# Fitting an antibody to a DUF6894 protein

How do you grip a surface where acids, lysines and greasy side chains sit side by side? A binder must cover the hydrophobic patches without burying a charge or a backbone amide that has no partner. That is the problem posed by this site, mostly loops and helices, on a DUF6894 domain-containing protein from Nitrobacteraceae.

Target sequence: MPRYYFHILNGKMLIDDVGVEVADTEAAKLEAVKYAGNVLTSEHPTDMWKGIPWELKVTDGPSPKEGRTLLTLTLTAEINPT

Starting antibody Fv: VH: QVQLQESGAEVMKPGASVKISCKATGYTIDYSTMEWVKQRPGHGLEWIGEIVPYFGSTYYNEKFKGKATFTADTSSNTAYMQLSSLTSEDSAVYYCARTLFGDAYWGQGTTLTVSS VL: DIELTQSPATLSVTPGDSVSLSCRASQSVDIILHWYQQKSHESPRLLIKYADDLASGIPSRFSGSGSGTDFTLSINSVETEDFGMYFCQQSFGFTSTFGGGTKLEIK

Predicted structure:
């Protein structure tokens, strides 16, 4: 089974150098959504309301520079004018 | 209420190893980063590194590679730092902390004294 | 690594004075800079998050400003409980670092 690595980039770079074995890219998408949802609800990042994007990148190597990026989830937030 | 409770003060001899614990209450550590910080007079606060318990992934300050090792036990909601090959330079207060996104929480600190 | 330089090292003031503490980063940290107060034998206490967000429970006499490399913590009308150490922290990129601190002491 391929091993994919799940990094969070939000100004801070949280590198996953361990990874998870999953069946294929579709399984990696499901894992990415699950991990993103759990991190966002646990951490409650407030900087994304100040214009800093929250990204989760899935790579095939233990670092974003050492592997190819296969998937990217990006969350942005803004407070609209009244 | 979120709290981080560290293990008690340690007095160790040079060359020994020590393991400091950090038990979280008020949240589950799985999906949050746990950080470790060293403080001694004249050196301020030094970031040792971090662990993401869900993957067990770690990142160490280069200065502490080979010195510090992080682990976590999600079933007991506890993070650990082991310091190896202790010297007098390792005498300090050690904090666990959750300071990245959102709120910041710090343990009470663990005083380590290494003396011959 | 991104170095944080705090100035001045010591600031001696009388209660009621207004003061500003400086933190300068060796390269841009965007807004990912935080301010802490630390009293003797205590853990750091968060004052300001992301350059200018006042932390919960912190008095409004504290405020933060800056982005990129130059950051300021301001205390309007210092009170006796404000004396102690003040640190900045950055968490941009792979590592986190702390400034050397500013000691705020009674004149």
């Amino acid at each position: 089974m391929p091993r994919y690595y799940f990094h969070i980039l939000n100004g801070k770079m949280l590198i996953d150098d361990v990874g998870v074995e999953v069946a294929d890219t579709e399984a990696a998408k499901l894992e990415a959504v699950k991990y993103a949802g759990n991190v966002l609800t646990s951490e409650h990042p407030t900087d994304m309301w100040k214009g800093i994007p929250w990204e989760l990148k899935v790579t095939d190597g233990p670092s974003p520079k050492e592997g190819r990026t296969l998937l990217t989830l990006t969350l942005t937030a803004e407070i609209n004018p009244t | 209420q979120v709290q981080l409770q560290e293990s008690g003060a340690e007095v160790m001899k040079p060359g020994a190893s020590v393991k400091i614990s950090c038990k979280a209450t008020g949240y589950t550590i799985d999906y949050s980063t746990m950080e470790w910080v060293k403080q001694r007079p004249g050196h301020g606060l030094e970031w040792i590194g971090e662990i993401v318990p869900y993957f067990g992934s770690t990142y160490y300050n280069e200065k502490f590679k080979g010195k510090a090792t992080f682990t976590a036990d999600t079933s007991s909601n506890t993070a650990y730092m082991q310091l190896s090959s202790l010297t007098s330079e390792d005498s300090a207060v050690y904090y666990c902390a959750r300071t990245l996104f959102g709120d910041a929480y710090w343990g009470q600190g663990t005083t380590l004294t290494v003396s011959s | 690594d991104i170095e944080l330089t705090q100035s001045p090292a010591t600031l001696s003031v009388t209660p009621g004075d207004s003061v500003s503490l400086s933190c300068r980063a060796s390269q841009s940290v965007d807004i990912i800079l935080h301010w802490y107060q630390q009293k003797s034998h205590e853990s750091p206490r968060l004052l300001i998050k992301y350059a200018d967000d006042l932390a919960s429970g912190i008095p409004s006499r504290f405020s933060g400003s800056g982005s990129g490399t130059d950051f300021t913590l301001s205390i309007n009308s210092v009170e006796t409980e404000d004396f102690g150490m003040y640190f900045c922290q950055q968490s941009f990129g792979f590592t986190s670092t702390f400034g050397g601190g500013t000691k705020l002491e009674i004149k």

Every structure and binding outcome here is computed, not measured. Numbering is sequential along each chain. Binder residues are marked VH or VL, and the rest belong to the target. Each trial modifies the current lead, initially the starting Fv, and is compared with it.

## Backbone contacts and charged pairs

Problem: What does VL G93->V do in CDR-L3?

Solution: The variant is expected to be a much weaker binder. Glycine forms backbone hydrogen bonds with target G11 and M13. Valine loses both, and VL F92 comes off G11. A side chain probably prevents this close approach.

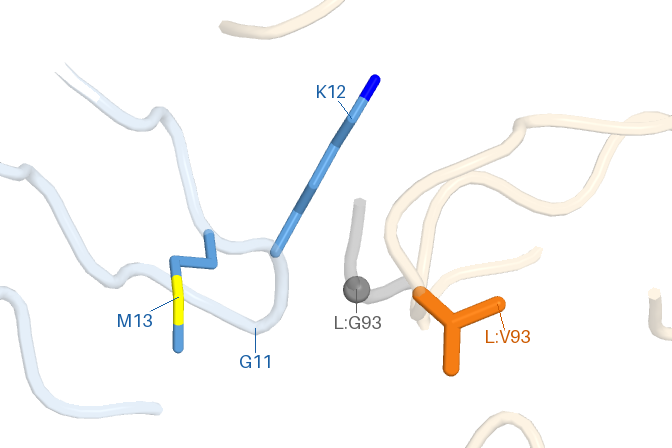
VL G93->V near target G11, K12 and M13, with the old side chain gray, the new one orange and target residues blue. These views use one predicted model apiece and draw its polar contacts as dashes; only those that persist from model to model count as bonds in the text.

Problem: How does VH T33->L fare in CDR-H1?

Solution: It is expected to hurt. Leucine packs against target L14, but a backbone hydrogen bond to E43 disappears, as does the bond from VH S32 to S42. The bulkier side chain may displace its loop.

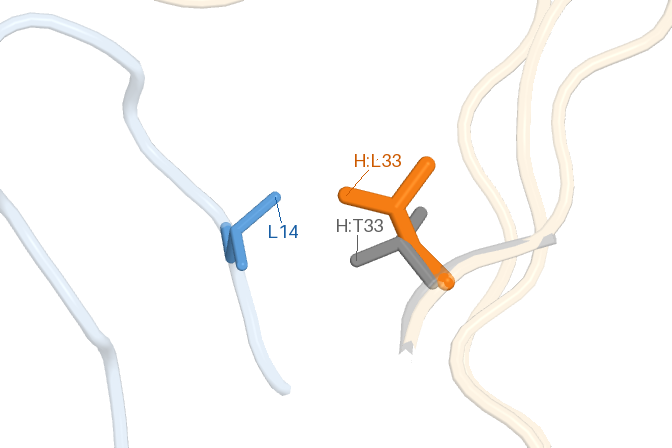
VH T33->L beside target L14.

Problem: What about VH T58->R, VH L100->F and VL D53->Y together?

Solution: Expect a much weaker binder. VH R58, like threonine, only grazes target D17. VH F100 adds contacts with N10, but VL Y53 gives up a salt bridge to K50. Despite gains elsewhere, three hydrogen bonds to S42 and E43 vanish. No single change can be blamed.

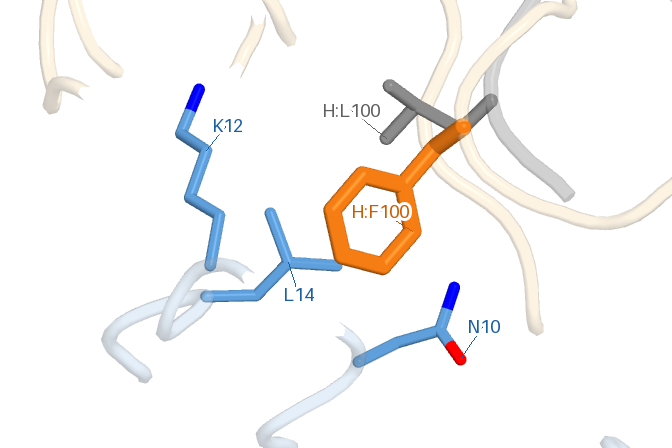
VH L100->F with target N10, K12 and L14.

Problem: What happens with VH E50->Q and VL D52->I?

Solution: The pair is expected to hurt badly. The original acids form salt bridges with target K12 and K50, respectively. Without them no reliable pose emerges, suggesting that at least one charge pair matters.

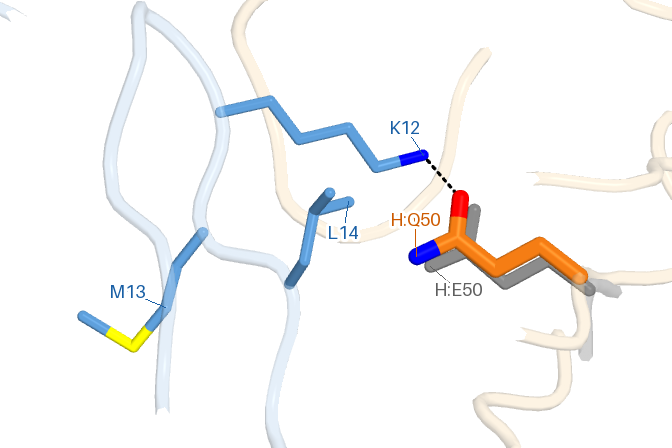
VH E50->Q near target K12, M13 and L14.

## Along CDR-L3

Problem: How does VL F94->L affect binding?

Solution: It is expected to help, and it enters the current lead. Leucine keeps the backbone hydrogen bond to target K12 and the packing on M13, though not on I15. VH G102 gains a backbone bond to E43. Perhaps the smaller hydrophobe lets the Fv settle differently.

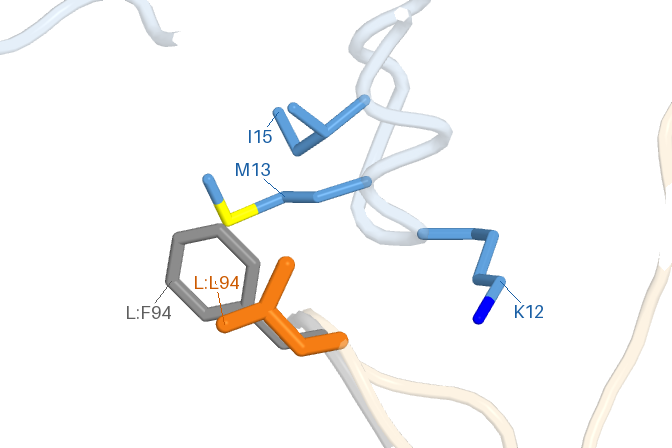
VL F94->L with target K12, M13 and I15.

Problem: And VL T95->Q, next door?

Solution: This is expected to be a weaker binder. Both side chains merely brush target K12, so local contacts explain little. Farther away, VH G102 loses its bond to E43 and VL Y50 leaves T46.

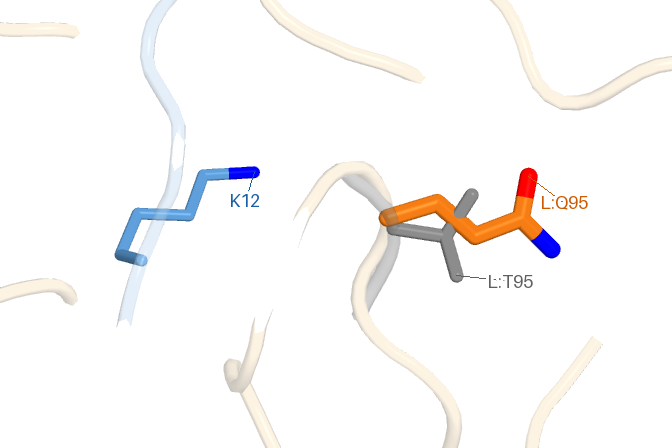
VL T95->Q beside target K12.

## CDR-H2 and the aromatic contacts

Problem: What follows from VH S57->K with VL I32->N?

Solution: A much weaker binder is expected, with no dependable pose. The serine lies lightly against the target's I15–V18 stretch, while the isoleucine packs on G11 and I52. Crowding by lysine or lost hydrophobic cover could be responsible.

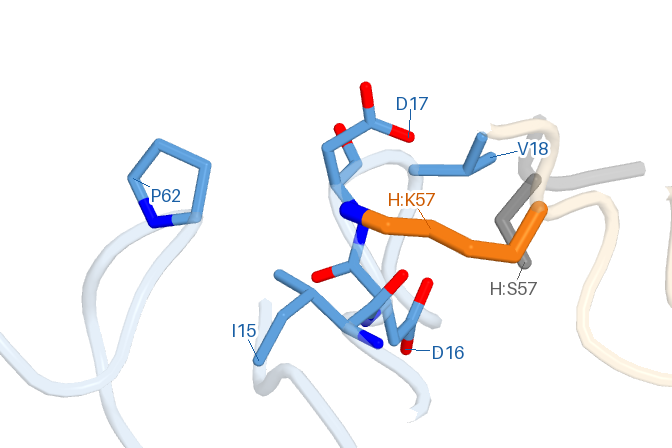
VH S57->K overlaid on the earlier design's pose, near target I15, D16, D17 and V18.

Problem: How about VH S57->D, VH G102->E and VL D30->N?

Solution: Together they are expected to hurt badly, and again the pose is uncertain. VH D57 would put an acid near target D16 and D17. VH E102 would add another where glycine bonds to the backbone of E43. Repulsion is plausible, though unproven. VL D30 only skims I52 in the current lead.

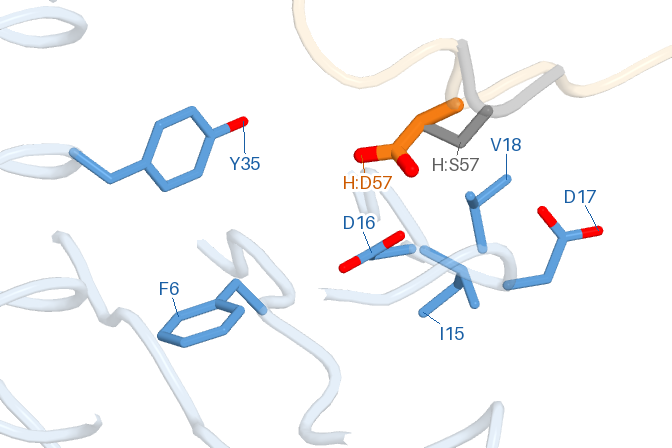
VH S57->D overlaid on the earlier design's pose, near target D16, D17 and Y35.

Problem: What do VH Y31->Q and VH F101->H do?

Solution: They are expected to make a much weaker binder. Tyrosine covers target Y35, N38 and V39, whereas glutamine packs only on S42. Histidine keeps phenylalanine's contacts with E43 and P45 but loses N10 and L14. These more polar residues probably cover too little, and three hydrogen bonds to S42 and E43 also go.

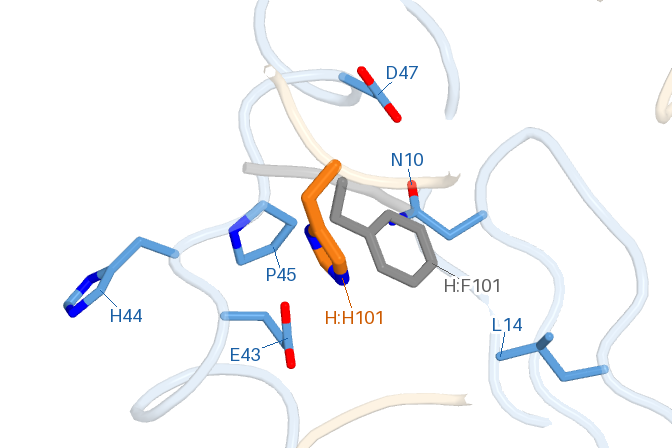
VH F101->H among target N10, L14, E43 and P45.

Problem: Where do VH F55->Y and VH L100->V lead?

Solution: They are expected to hurt substantially. Tyrosine still packs on target F6, V20 and Y35, but leaves D16. It hydrogen-bonds to E31 while VH Y54 loses that same partner, so the new hydroxyl may just trade one bond for another. Valine, like leucine, contacts K12, and the VH G102 bond to E43 is lost.

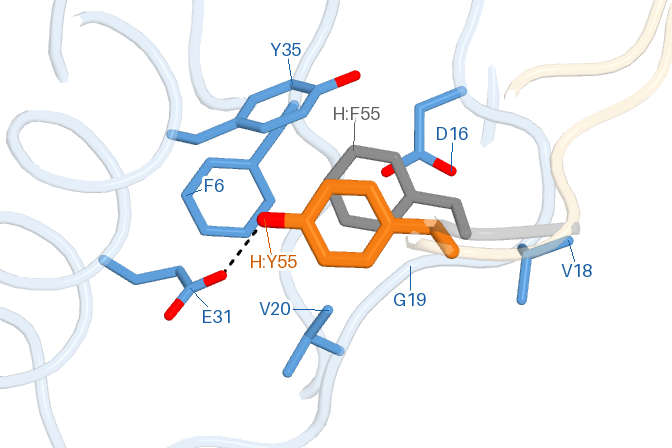
VH F55->Y among target F6, D16, V20, E31 and Y35.

Problem: What is the effect of VL Y50->H with VL F92->Q?

Solution: The result is expected to be a weaker binder. Histidine keeps contact with target D47 and a backbone bond to K50, but sheds tyrosine's packing on T46 and K50. Glutamine still rests on G11, perhaps less snugly than phenylalanine. Either change could carry the cost.

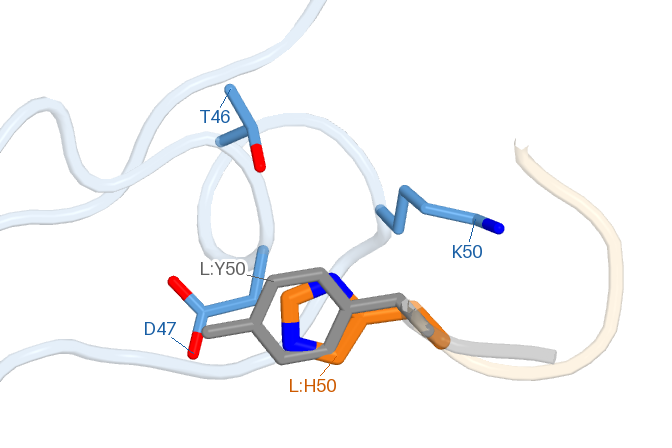
VL Y50->H with target T46, D47 and K50.

Problem: What does VH S57->R do alone?

Solution: It is expected to hurt greatly. Arginine packs on target L14 and I15, going beyond serine's light touch, yet the VH G102 bond to E43 and the VL Y50 contact with T46 disappear. The long side chain may shift the whole Fv.

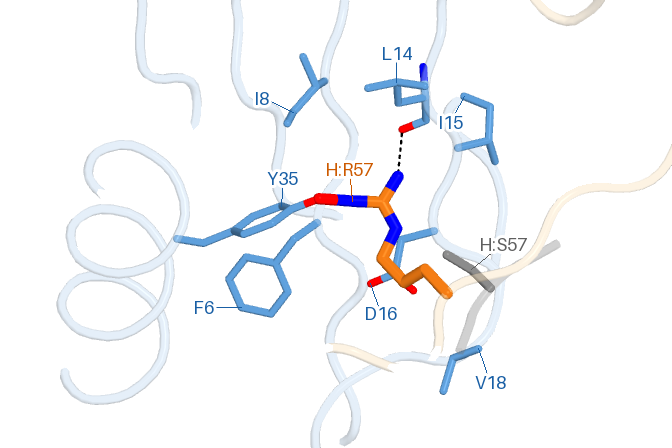
VH S57->R near target L14, I15 and D16.

Problem: How does the neighboring VH G56->N fare?

Solution: Expect a much weaker binder, without a trustworthy pose. Glycine hardly reaches target V18, so contacts offer no explanation. CDR-H2 may need a backbone shape that glycine adopts most easily.

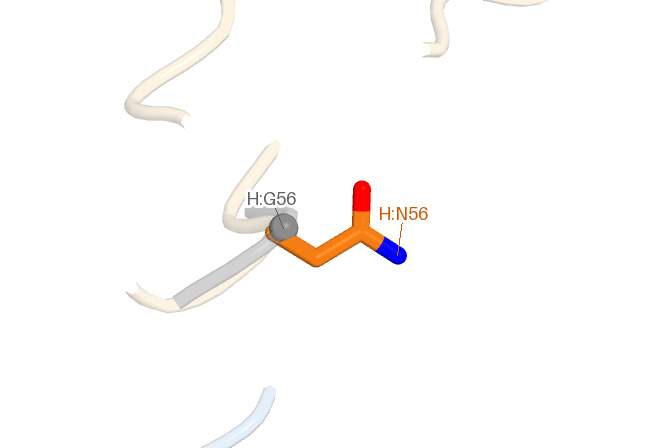
VH G56->N, with no target residue close enough to draw.

## Around the target's lysines and acids

Problem: What comes of VH T33->D, VH R98->S and VH T99->S?

Solution: The trio is expected to give a stronger binder and becomes the current lead. Where threonine made only slight contact, VH D33 packs on target L14 and forms a salt bridge with K12, although it sits near the like-charged E43. VH E35 now pairs with K12 too.

VH S98 gives up arginine's bonds to S42 and E43, VH S99 just grazes E43, and VH F101 gains a backbone bond to S42. The acid cluster around K12 may outweigh the losses, but the three changes share the credit.

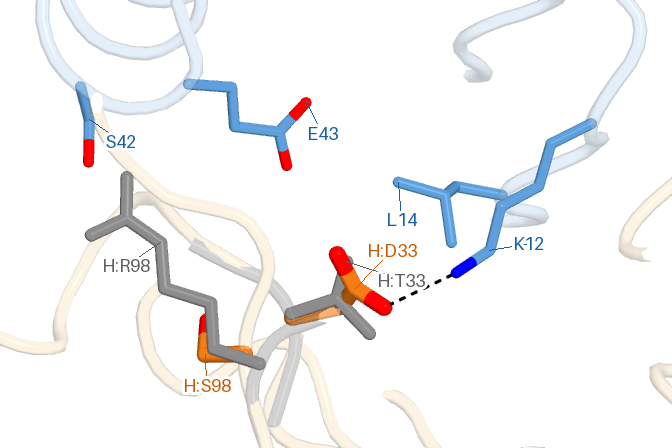
VH T33->D and VH R98->S with target K12, L14, S42 and E43.

Problem: What about VH S57->G with VL G93->Q?

Solution: This pair is expected to hurt severely. VH G57 loses serine's packing on target D16. VL Q93 loses the backbone bonds to G11 and M13, and VL F92 leaves G11. That echoes the valine trial, again suggesting little room for a side chain there.

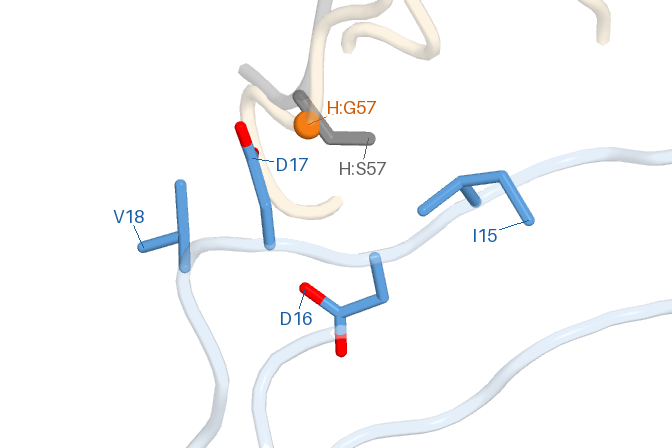
VH S57->G near target I15, D16, D17 and V18.

Problem: How do VH L100->I and VL Y50->S fare?

Solution: They are expected to help, and both join the current lead. Isoleucine, like leucine in the preceding lead, scarcely meets target S42 and E43. Serine replaces tyrosine's packing on D47 with a hydrogen bond and keeps the backbone bond to K50. That polar match may offset VL D53 moving near the like-charged D47, though neither change is tested alone.

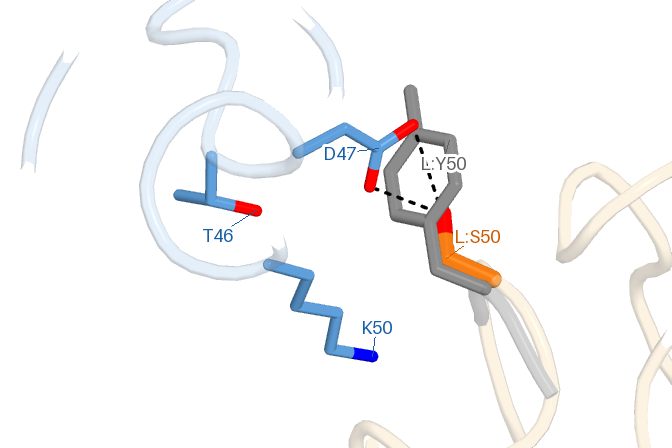
VL Y50->S with target T46, D47 and K50.

Problem: What do VH T28->S and VH E35->L do?

Solution: The variant is expected to be a much weaker binder. Serine loses only a glancing contact with target S42, while leucine removes a salt bridge to K12, the likelier cost. VH Y31 also leaves V39, VH S32 switches from S42 to E43, and VL I32 leaves I52.

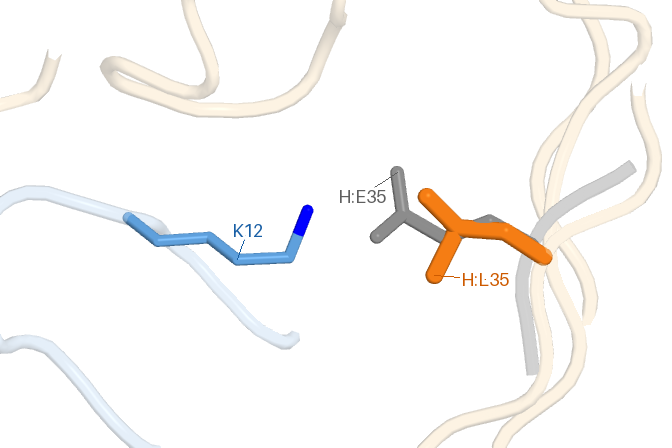
VH E35->L near target K12.

## What this target wants

The best design carries VH T33->D, VH R98->S, VH T99->S, VH L100->I, VL Y50->S and VL F94->L. It has a confidently modelled interface and is expected to be a much stronger binder than the starting Fv.

Final design: VH: QVQLQESGAEVMKPGASVKISCKATGYTIDYSDMEWVKQRPGHGLEWIGEIVPYFGSTYYNEKFKGKATFTADTSSNTAYMQLSSLTSEDSAVYYCASSIFGDAYWGQGTTLTVSS VL: DIELTQSPATLSVTPGDSVSLSCRASQSVDIILHWYQQKSHESPRLLIKSADDLASGIPSRFSGSGSGTDFTLSINSVETEDFGMYFCQQSFGLTSTFGGGTKLEIK

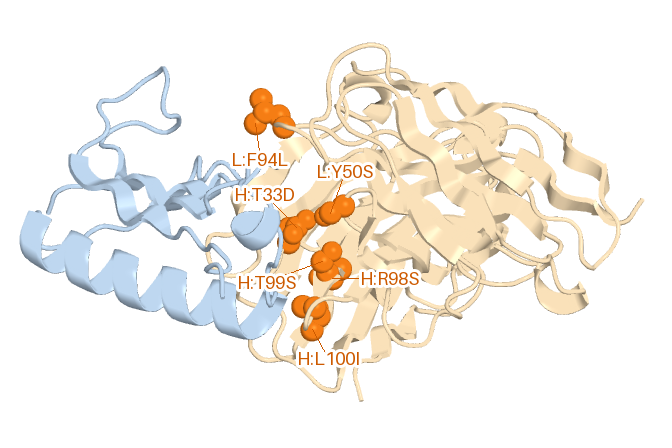
The whole final complex, with the target pale blue, the binder pale orange and side chains that differ from the start as orange spheres.

The predictions favor acids facing the target's lysines: VH D33, VH E35 and VH E50 around K12, and VL D52 and VL D53 at K50. They favor aromatic cover from VH Y31, VH Y54 and VH F55 around target Y35, and from VH F101 at S42 and H44. Hydrophobic VL I31, VL I32, VL F92 and VL L94 cover target I52, G11, M13 and I15, while small, polar VL S50 suits D47. Many of these preferences rest on changes made together.

The predictions also favor keeping glycine at VL 93 and VH 102, where backbone meets backbone, and at VH 56, with serine at VH 57. Avoid adding bulk at these spots, neutralizing the acids that pair with lysines, or accepting a new contact that costs hydrogen bonds elsewhere.